# Mutating a nanobody against a VapC toxin

The nanobody covers a patch of helices and loops on a type II toxin-antitoxin VapC family toxin from a candidate division NC10 bacterium. The patch combines aromatic and aliphatic side chains, exposed loop backbone and several arginines. All structures and outcomes here come from prediction, not measurement, and real binding may differ.

Target: MSVGEYVTDTQALLRYSGLSAGRLSPPARRIFRRCEEGRDNIIVPTIVAWETGLLAEDGAITLRPSFAQWWDTLASIPNYNIHPLDIEVVKAAYGLTILTDPSDRLIVATALALDLPLITADSRITDSGLVRVVW

Starting nanobody: QVQLQESGGGLVQSGGSLRLSCAASRNDINFAEMGWYRQAPGNQRELVASIDFFGGKDYVDSVKGRFTISRDIAENTVYLQMNSLNPEDTAVYYCKGSRTEYGKEVDYWGKGTQVTVSS

Predicted complex (target, then binder):
């Protein structure tokens, strides 16, 4: 099978890493497992990192040994790629008004800008039809 | 319900090595962090080493360079390779796994495994 590339949302990443309650669907779990095996690539929008910072500041999660080191560790893994919030993502986000949550809009926009499927359990994103989802 | 089970403890002479393992009873529940703690008689339980989900490691100063923590995410298992052991390392070693459940960090502990280092 060819190497798959997928954009993750915040909740999928947190569930996979033990930082949020809830389970990954079988397809989502398979993608993350294949990433650990070096077979799939996971694209992490920078807005996801921003959201984890807000959650950590609110005490909802704890990133050890620190926020910065946790993200440095993830970024050092070859099959994880952090995608910047650049002008191309912002241009893709423009007009996605059906998504009222700014973070959801930027996550979807990242997937659209890269022309990649999004790993998400969010029914609002799925029902929008804006992007191909995996769950 | 997930349970943690340690193995690999025992008696070893000073300068020797041991490898501890800690397996979770399930591999469909992931821990944000796993680690090893130890408790010698008359002392408080202390952190020895920890590893986050993606592999970031931390060690107490007294074991740096001698102990190595690692984990196998697929098997939900954490390891502690202990080299150059000395009598001060004698303790019961406990495995800990931590994850977030319903907005709260929850700790899971193993029952412990005895490590005894003779002079």
């Amino acid at each position: 099978m060819s190497v798959g590339e997928y954009v993750t949302d915040t909740q999928a990443l947190l569930r996979y890493s033990g930082l949020s309650a809830g389970r990954l669907s079988p397809p989502a779990r398979r993608i993350f497992r294949r990433c650990e095996e070096g077979r799939d690539n996971i694209i992490v929008p920078t807005i996801v990192a921003w959201e984890t910072g807000l959650l950590a500041e609110d005490g909802a999660i704890t990133l050890r040994p620190s926020f910065a080191q946790w993200w440095d560790t993830l970024a050092s893994i070859p099959n994880y790629n952090i995608h910047p919030l650049d002008i191309e993502v912002v241009k893709a986000a423009y007009g996605l008004t059906i998504l009222t949550d700014p973070s959801d809009r930027l996550i979807v926009a990242t997937a659209l800008a890269l022309d990649l499927p999004l790993i998400t359990a969010d029914s609002r994103i799925t029902d929008s039809g804006l992007v191909r989802v995996v769950w | 319900q997930v349970q943690l089970q340690e193995s690999g403890g025992g008696l070893v002479q000073s300068g020797g090595s041991l490898r501890l393992s800690c397996a979770a009873s399930r591999n469909d529940i992931n821990f944000a962090e796993m680690g090893w703690y130890r408790q010698a008689p008359g002392n408080q339980r202390e952190l020895v080493a920890s590893i986050d989900f993606f592999g970031g490691k931390d060690y107490v100063d007294s074991v740096k360079g001698r102990f190595t923590i690692s984990r196998d995410i697929a098997e939900n298992t954490v390891y502690l390779q202990m080299n150059s052991l000395n009598p001060e390392d004698t303790a019961v070693y406990y495995c800990k796994g931590s994850r977030t459940e319903y907005g709260k960090e929850v700790d899971y502990w193993g029952k412990g495994t005895q490590v005894t280092v003779s002079s």

Numbering is sequential along each chain rather than by an antibody scheme. Every mutation is in the binder, and each variant is built on and compared with the incumbent, the best design so far.

## Variant 1

With p.Ala32His/p.Thr100Val, computed binding goes down. In CDR1, Ala32 rests against target Gly18 and Leu19. Histidine keeps Leu19 but trades Gly18 for a backbone hydrogen bond with target Ser17. In CDR3, valine preserves Thr100's backbone bond to Gly18 and its contact with Leu19. The bulkier histidine may fit poorly, though neither mutation is tested alone.

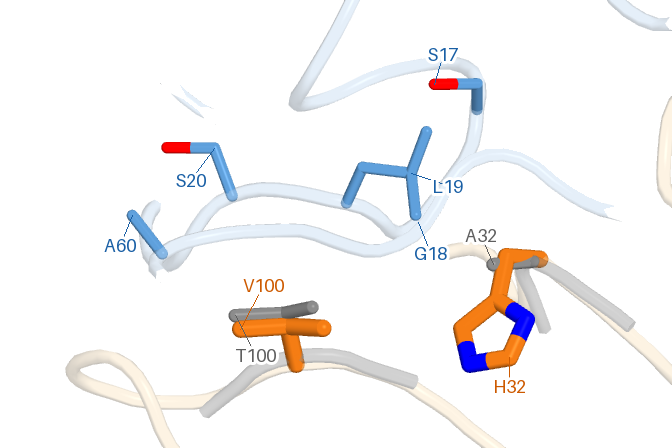
Mutations p.Ala32His/p.Thr100Val near target Ser17, Gly18 and Leu19, with old side chains gray, new ones orange and target residues blue. The close-ups each come from a single predicted structure, whose polar contacts are dashed; the description keeps to bonds found in a majority of the models.

## Variant 2

The CDR2 pair p.Phe54Tyr/p.Gly55Glu is predicted to impair binding. Phe54 lies against target Ser17 and the hydrophobic cluster of Trp70, Leu74, Ile77 and Tyr80. Tyrosine keeps the cluster and hydrogen-bonds to Tyr80, but loses Ser17. Gly55 grazes target Thr73, whereas glutamate finds no lasting partner. Polar groups may be unwelcome beside this greasy surface.

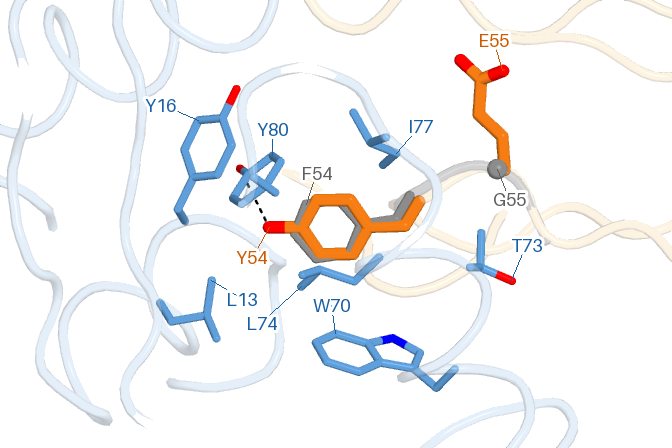
Mutations p.Phe54Tyr/p.Gly55Glu with target Trp70, Leu74, Ile77 and Tyr80.

## Variant 3

The combination p.Phe31Leu/p.Thr100Arg is predicted to be neutral, so the incumbent stays. In CDR1, Phe31 brushes target Ser17 and Gly18, and leucine brushes only Ser17. Arg100 keeps threonine's contacts, reaches target Ser20 and Ala60, and hydrogen-bonds to the backbone of target Gly59 and Ala60. These additions bring no net gain, perhaps because ordering a flexible side chain has a cost or because Leu31 offsets them.

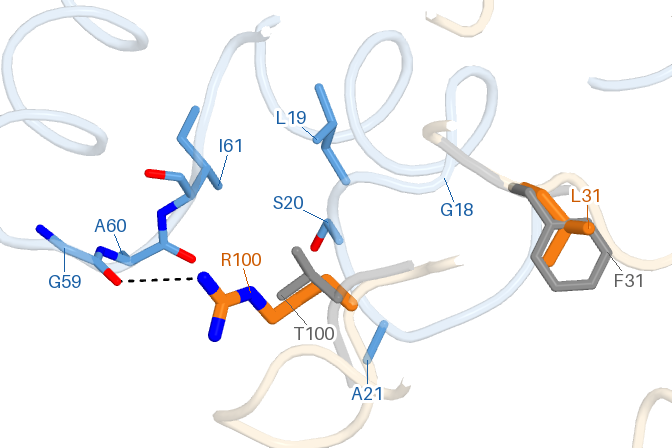
Mutations p.Phe31Leu/p.Thr100Arg with target Gly18, Leu19, Gly59 and Ala60.

## Variant 4

Computed binding falls with p.Asn27Gly/p.Gly55Leu. The backbone hydrogen bond at CDR1 position 27 moves from target Arg33 to Arg29, while Leu55, like glycine, only skims target Thr73. Adding one glycine and removing another could alter the flexibility of both loops, but the contacts leave the cause open.

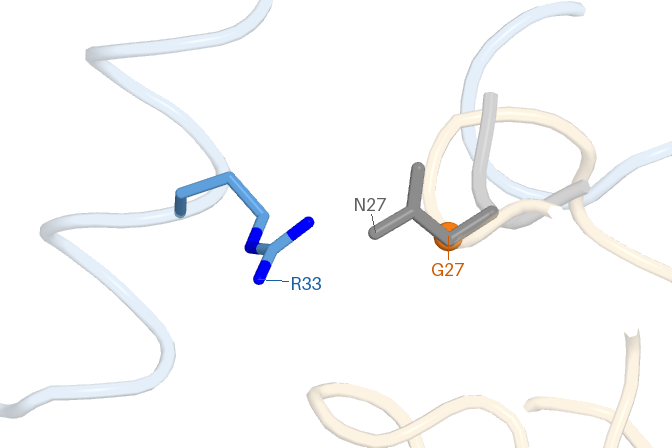
Mutation p.Asn27Gly with target Arg33.

## Variant 5

For p.Phe53Trp/p.Phe54Leu, computed binding holds level, and the incumbent remains. Phe53 in CDR2 sits against target Tyr16 and Ser17, and tryptophan extends that reach to target Trp70, Leu74 and Tyr80. Leu54 touches target Trp70, Thr73 and Leu74, giving up Ser17, Ile77 and Tyr80. Binder framework residue Ile73 also meets target Glu36. The larger ring plausibly makes up for its smaller neighbor.

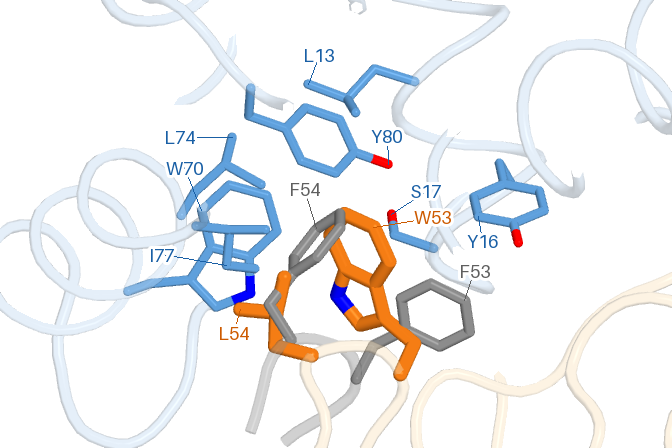
Mutations p.Phe53Trp/p.Phe54Leu with target Tyr16, Trp70, Leu74 and Tyr80.

## Variant 6

The pair p.Asn27Glu/p.Gly56Gln is predicted to be deleterious. Despite the nearby target arginines, Glu27 forms no salt bridge, and its backbone bond shifts from Arg33 to Arg29. In CDR2, Gln56 stays as marginal to target Thr73 as glycine is. Neither new side chain appears to find a useful partner.

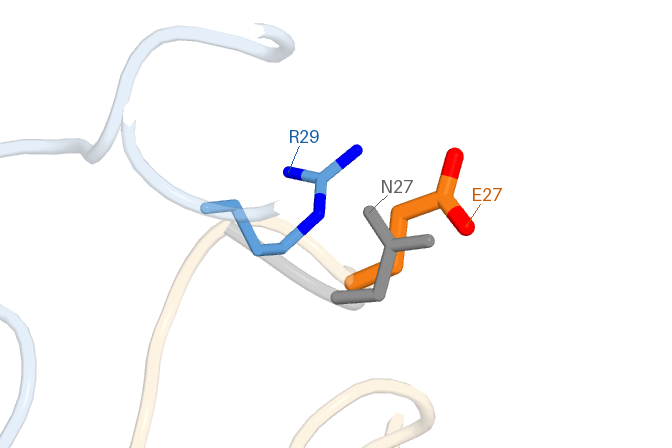
Mutation p.Asn27Glu with target Arg29, the old binder superimposed on the new pose.

## Variant 7

With p.Phe53Leu/p.Phe54Tyr, computed binding drops sharply. The original rings cover target Tyr16, Ser17 and the hydrophobic cluster, but the variant cannot be placed reliably, so its contacts are unknown. Shrinking one side chain while making the other more polar may leave too little hydrophobic anchorage.

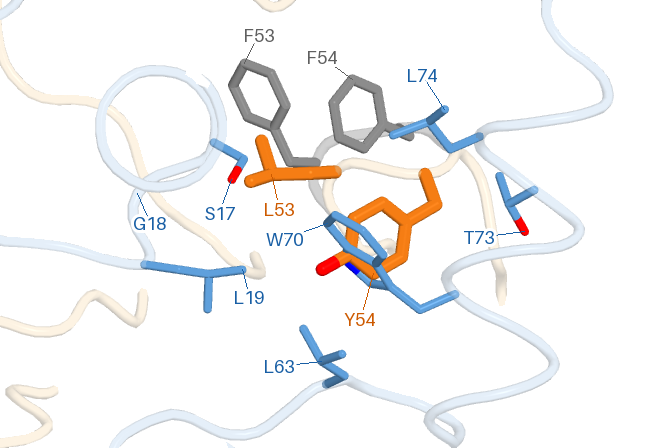
Mutations p.Phe53Leu/p.Phe54Tyr superimposed on the earlier design's pose, with target Ser17, Trp70 and Leu74.

## Variant 8

Introducing p.Asn30Thr/p.Phe54Met is predicted to impair binding. In CDR1, Asn30 hydrogen-bonds to the backbone of target Tyr16, whereas threonine simply leans against that residue. Met54 touches target Trp70, Thr73 and Leu74 but misses Ser17, Ile77 and Tyr80. Binder Asn27, Phe53 and Arg99 gain contacts with target Arg29, Leu74 and Gly22, respectively. These may not compensate for the missing ring and asparagine bond.

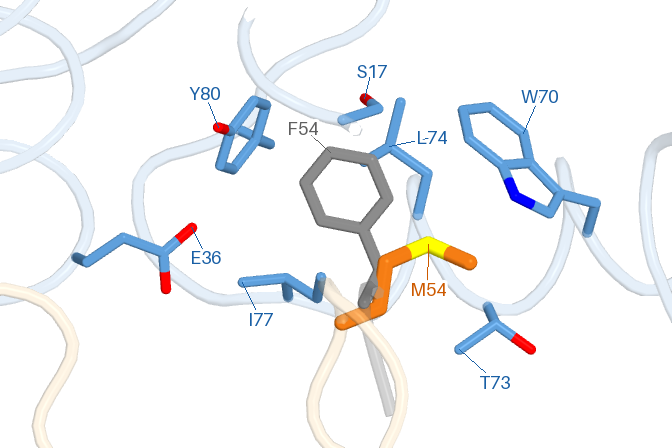
Mutation p.Phe54Met with target Trp70, Leu74, Ile77 and Tyr80.

## Variant 9

The pair p.Asp28Asn/p.Phe54Leu is predicted to be strongly deleterious. Its placement is too uncertain to yield contacts. Asp28 in CDR1 forms a salt bridge with target Arg23, which uncharged asparagine cannot reproduce. Leu54 also lacks the neighboring tryptophan it has in variant 5, so two anchors may weaken together.

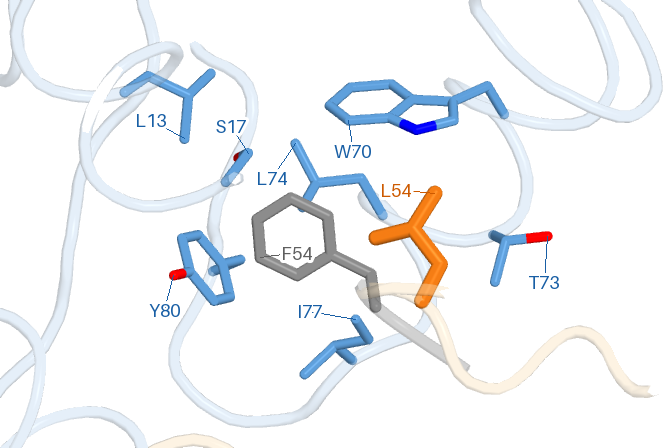
Mutation p.Phe54Leu with target Trp70, Leu74, Ile77 and Tyr80.

## Variant 10

On its own, p.Phe53Tyr lowers computed binding. Tyrosine keeps phenylalanine's contacts with target Tyr16 and Ser17 and adds a hydrogen bond to the Tyr16 backbone. A hydroxyl must shed water to enter an interface, and the new bond may not repay that cost.

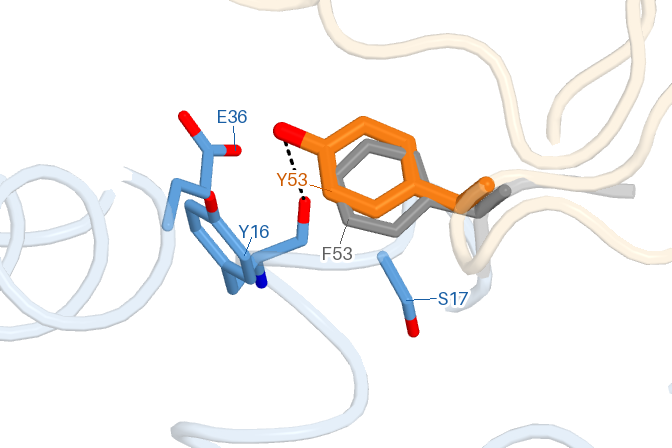
Mutation p.Phe53Tyr with target Tyr16, Ser17 and Glu36.

## Variant 11

The single mutation p.Phe53Arg is predicted to impair binding. Arginine also retains target Tyr16 and Ser17 and bonds to the Tyr16 backbone. Binder Asn30 gains a bond to the target Arg15 backbone, and binder Phe54 and Ile73 meet target Tyr16 and Glu36, respectively. Taken with variant 10, this suggests that position 53 prefers a hydrophobic ring to extra hydrogen bonding.

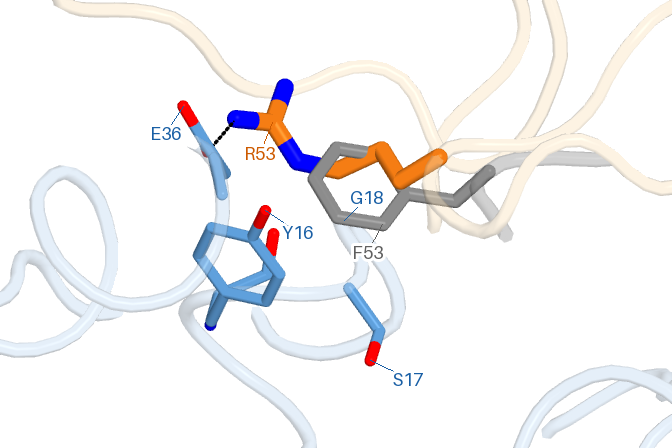
Mutation p.Phe53Arg with target Tyr16, Ser17 and Glu36.

## Variant 12

With p.Asn30His, computed binding goes up, and this variant becomes the incumbent. Histidine gives up asparagine's bond to the target Tyr16 backbone and settles against target Tyr16 and Leu24. Its flat ring probably covers this surface better than a small amide does. Elsewhere, binder Ile29 meets target Arg23 and binder Glu75 forms a salt bridge with target Arg33, although binder Asp72 approaches the like-charged target Glu36.

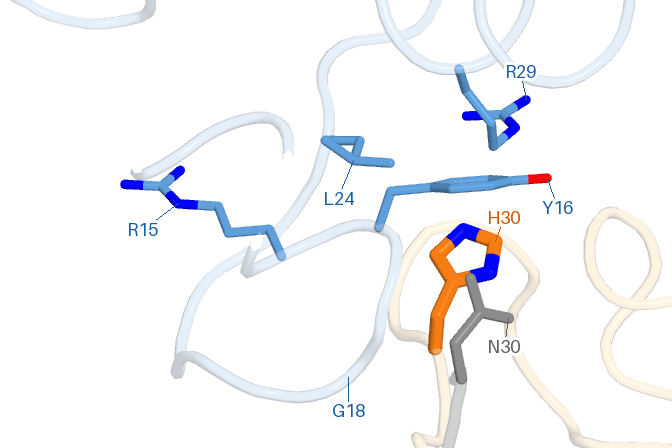
Mutation p.Asn30His with target Tyr16 and Leu24.

## Variant 13

Adding p.Gly56Leu is predicted to be neutral, and it is not retained. Neither glycine nor leucine holds a persistent contact with the target here, so the added hydrophobic bulk seems to have nothing to cover.

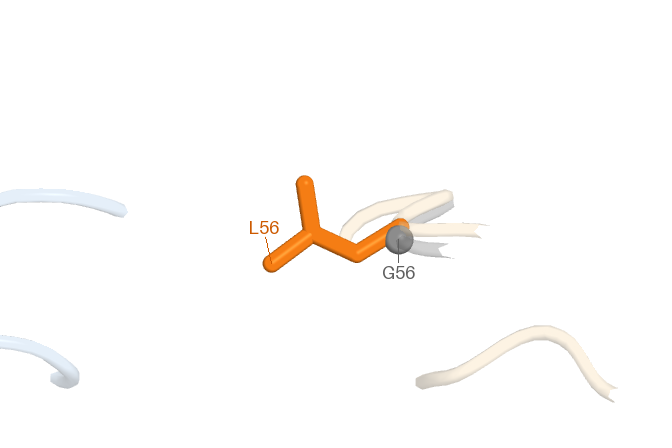
Mutation p.Gly56Leu, with no target residue near enough to show.

## Variant 14

The pair p.Glu33Gln/p.Asp58Phe is predicted to improve binding and joins His30 in the incumbent. Glu33 in CDR1 forms a salt bridge with target Arg64 in the starting design, but has no stable partner once His30 is present. Glutamine just brushes Arg64. At CDR2 position 58, neither side chain engages the target steadily.

Binder His30 gains a bond to the target Tyr16 backbone, Ala32 meets target Leu19, and Phe54 meets Tyr16. Binder Asn27 loses contact with target Arg29, while Asp28 loses its packing against target Arg23 and its backbone bond with target Leu24. Removing idle charges may let the binder settle differently, but neither mutation can be credited alone.

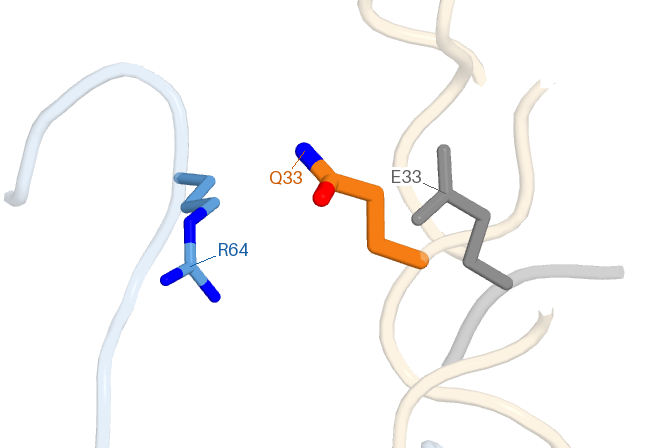
Mutation p.Glu33Gln with target Arg64.

## Variant 15

Computed binding goes down steeply with p.Ala32Val/p.Gly103Arg. Valine keeps alanine's contacts with target Gly18 and Leu19. In CDR3, Gly103 skims target Gly59 and Ala60, whereas arginine lies against Ala60 and forms a salt bridge with target Asp58. Binder residues 26 to 28 gain contacts with target Arg23 and Arg29, but His30 loses its Tyr16 bond and Phe54 loses target Tyr16 and Ser17. Added bulk at either position may displace the center of the interface.

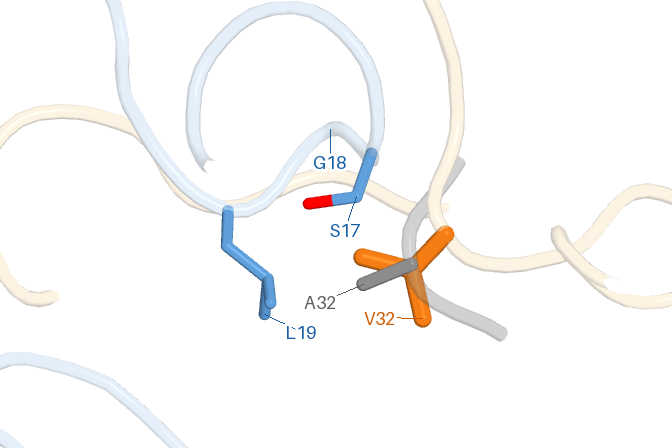
Mutation p.Ala32Val with target Ser17, Gly18 and Leu19.

## Variant 16

The combination p.Asp28Gln/p.Arg99Tyr is predicted to impair binding severely. Gln28 only grazes target Arg23 and Arg29, without aspartate's salt bridge. In CDR3, Arg99 rests against target Gly18, which tyrosine scarcely reaches. Binder Phe54 also loses target Tyr16. As in variant 9, the missing charge at position 28 is a likely contributor, though again it is not isolated.

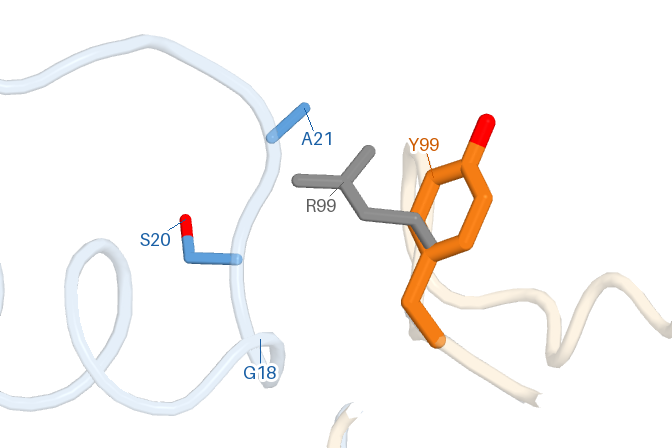
Mutation p.Arg99Tyr with target Gly18, Ser20 and Ala21.

## Variant 17

Alone, p.Phe31Trp is predicted to be deleterious. Phenylalanine lightly touches target Ser17 and Gly18, and tryptophan only Ser17. Binder Asp52 gains target Trp70, Thr100 bonds to the target Leu19 backbone, and Arg26 escapes the like-charged target Arg23. However, the Asp28 salt bridge and the Arg99 contact with Gly18 disappear. The larger ring may act indirectly by reshaping CDR1.

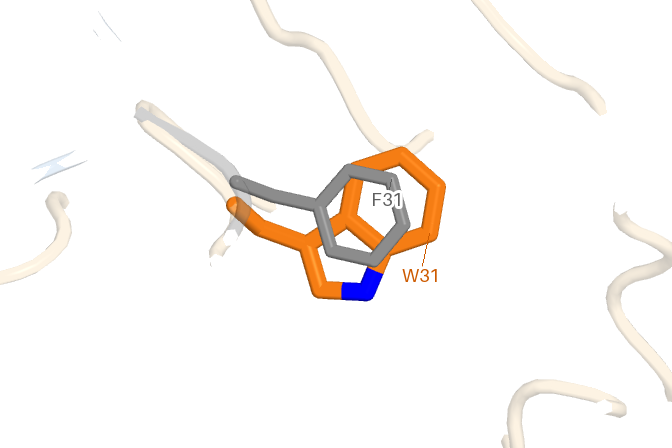
Mutation p.Phe31Trp, with no target residue within drawing range.

## Variant 18

The CDR2 pair p.Asp52Gly/p.Gly56Leu is predicted to be beneficial and becomes the incumbent. Glycine gives up Asp52's contact with target Arg64. Gly56 merely skims target Thr73, whereas leucine nestles against target Pro65, a suitably nonpolar partner. Binder Phe54 loses target Tyr16, and Thr100 loses a backbone bond with target Ala21. Since Leu56 is predicted to be neutral in variant 13, Gly52 may free the loop to bring it to Pro65, though the intervening mutations could also matter.

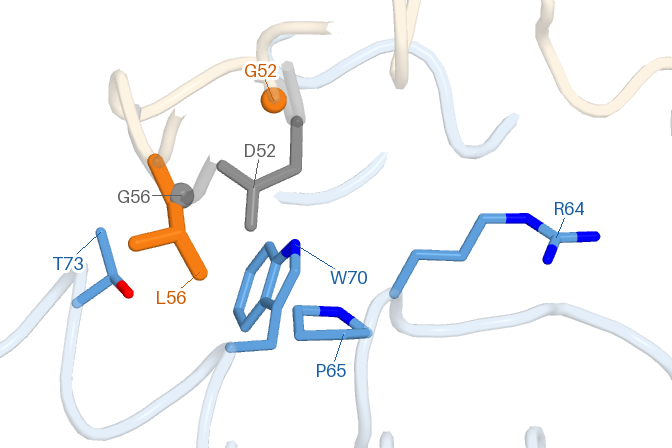
Mutations p.Asp52Gly/p.Gly56Leu with target Arg64, Pro65, Trp70 and Thr73.

## The resulting design

The best design overall is variant 18, carrying p.Asn30His/p.Glu33Gln/p.Asp52Gly/p.Gly56Leu/p.Asp58Phe. Its predicted binding is far better than that of the starting nanobody, and its interface is modelled with confidence.

Final nanobody: QVQLQESGGGLVQSGGSLRLSCAASRNDIHFAQMGWYRQAPGNQRELVASIGFFGLKFYVDSVKGRFTISRDIAENTVYLQMNSLNPEDTAVYYCKGSRTEYGKEVDYWGKGTQVTVSS

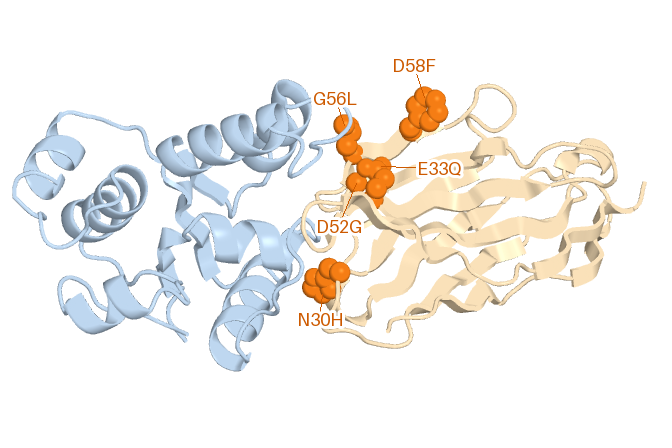
The final complex, with the target pale blue, the binder pale orange and side chains that differ from the start as orange spheres.

## What this target wants from a binder

The predictions favor hydrophobic rings at binder positions 53 and 54, covering target Tyr16, Ser17, Trp70, Leu74, Ile77 and Tyr80. Leucine at 54 is tolerated only alongside tryptophan at 53. Histidine at 30 suits target Tyr16, and leucine at 56 reaches target Pro65 in the design that also has Gly52. Uncharged residues at 33 and 58 are favored as a pair.

Along the target's Gly18 to Ala21 loop, the favored design keeps a small Ala32, the backbone bond from Thr100, and contacts from Arg99 and Tyr102. Binder Asp28 and Glu105 supply negative charges for target Arg23 and Arg64.

The predictions disfavor tyrosine or arginine at 53 and tryptophan at 31. With less certainty, because the mutations come in pairs, they also disfavor neutralizing Asp28, enlarging Ala32, and replacing Asn27, Gly55 or Phe54. Here a new hydrogen bond or salt bridge is no guarantee of better computed binding, especially when existing contacts are lost.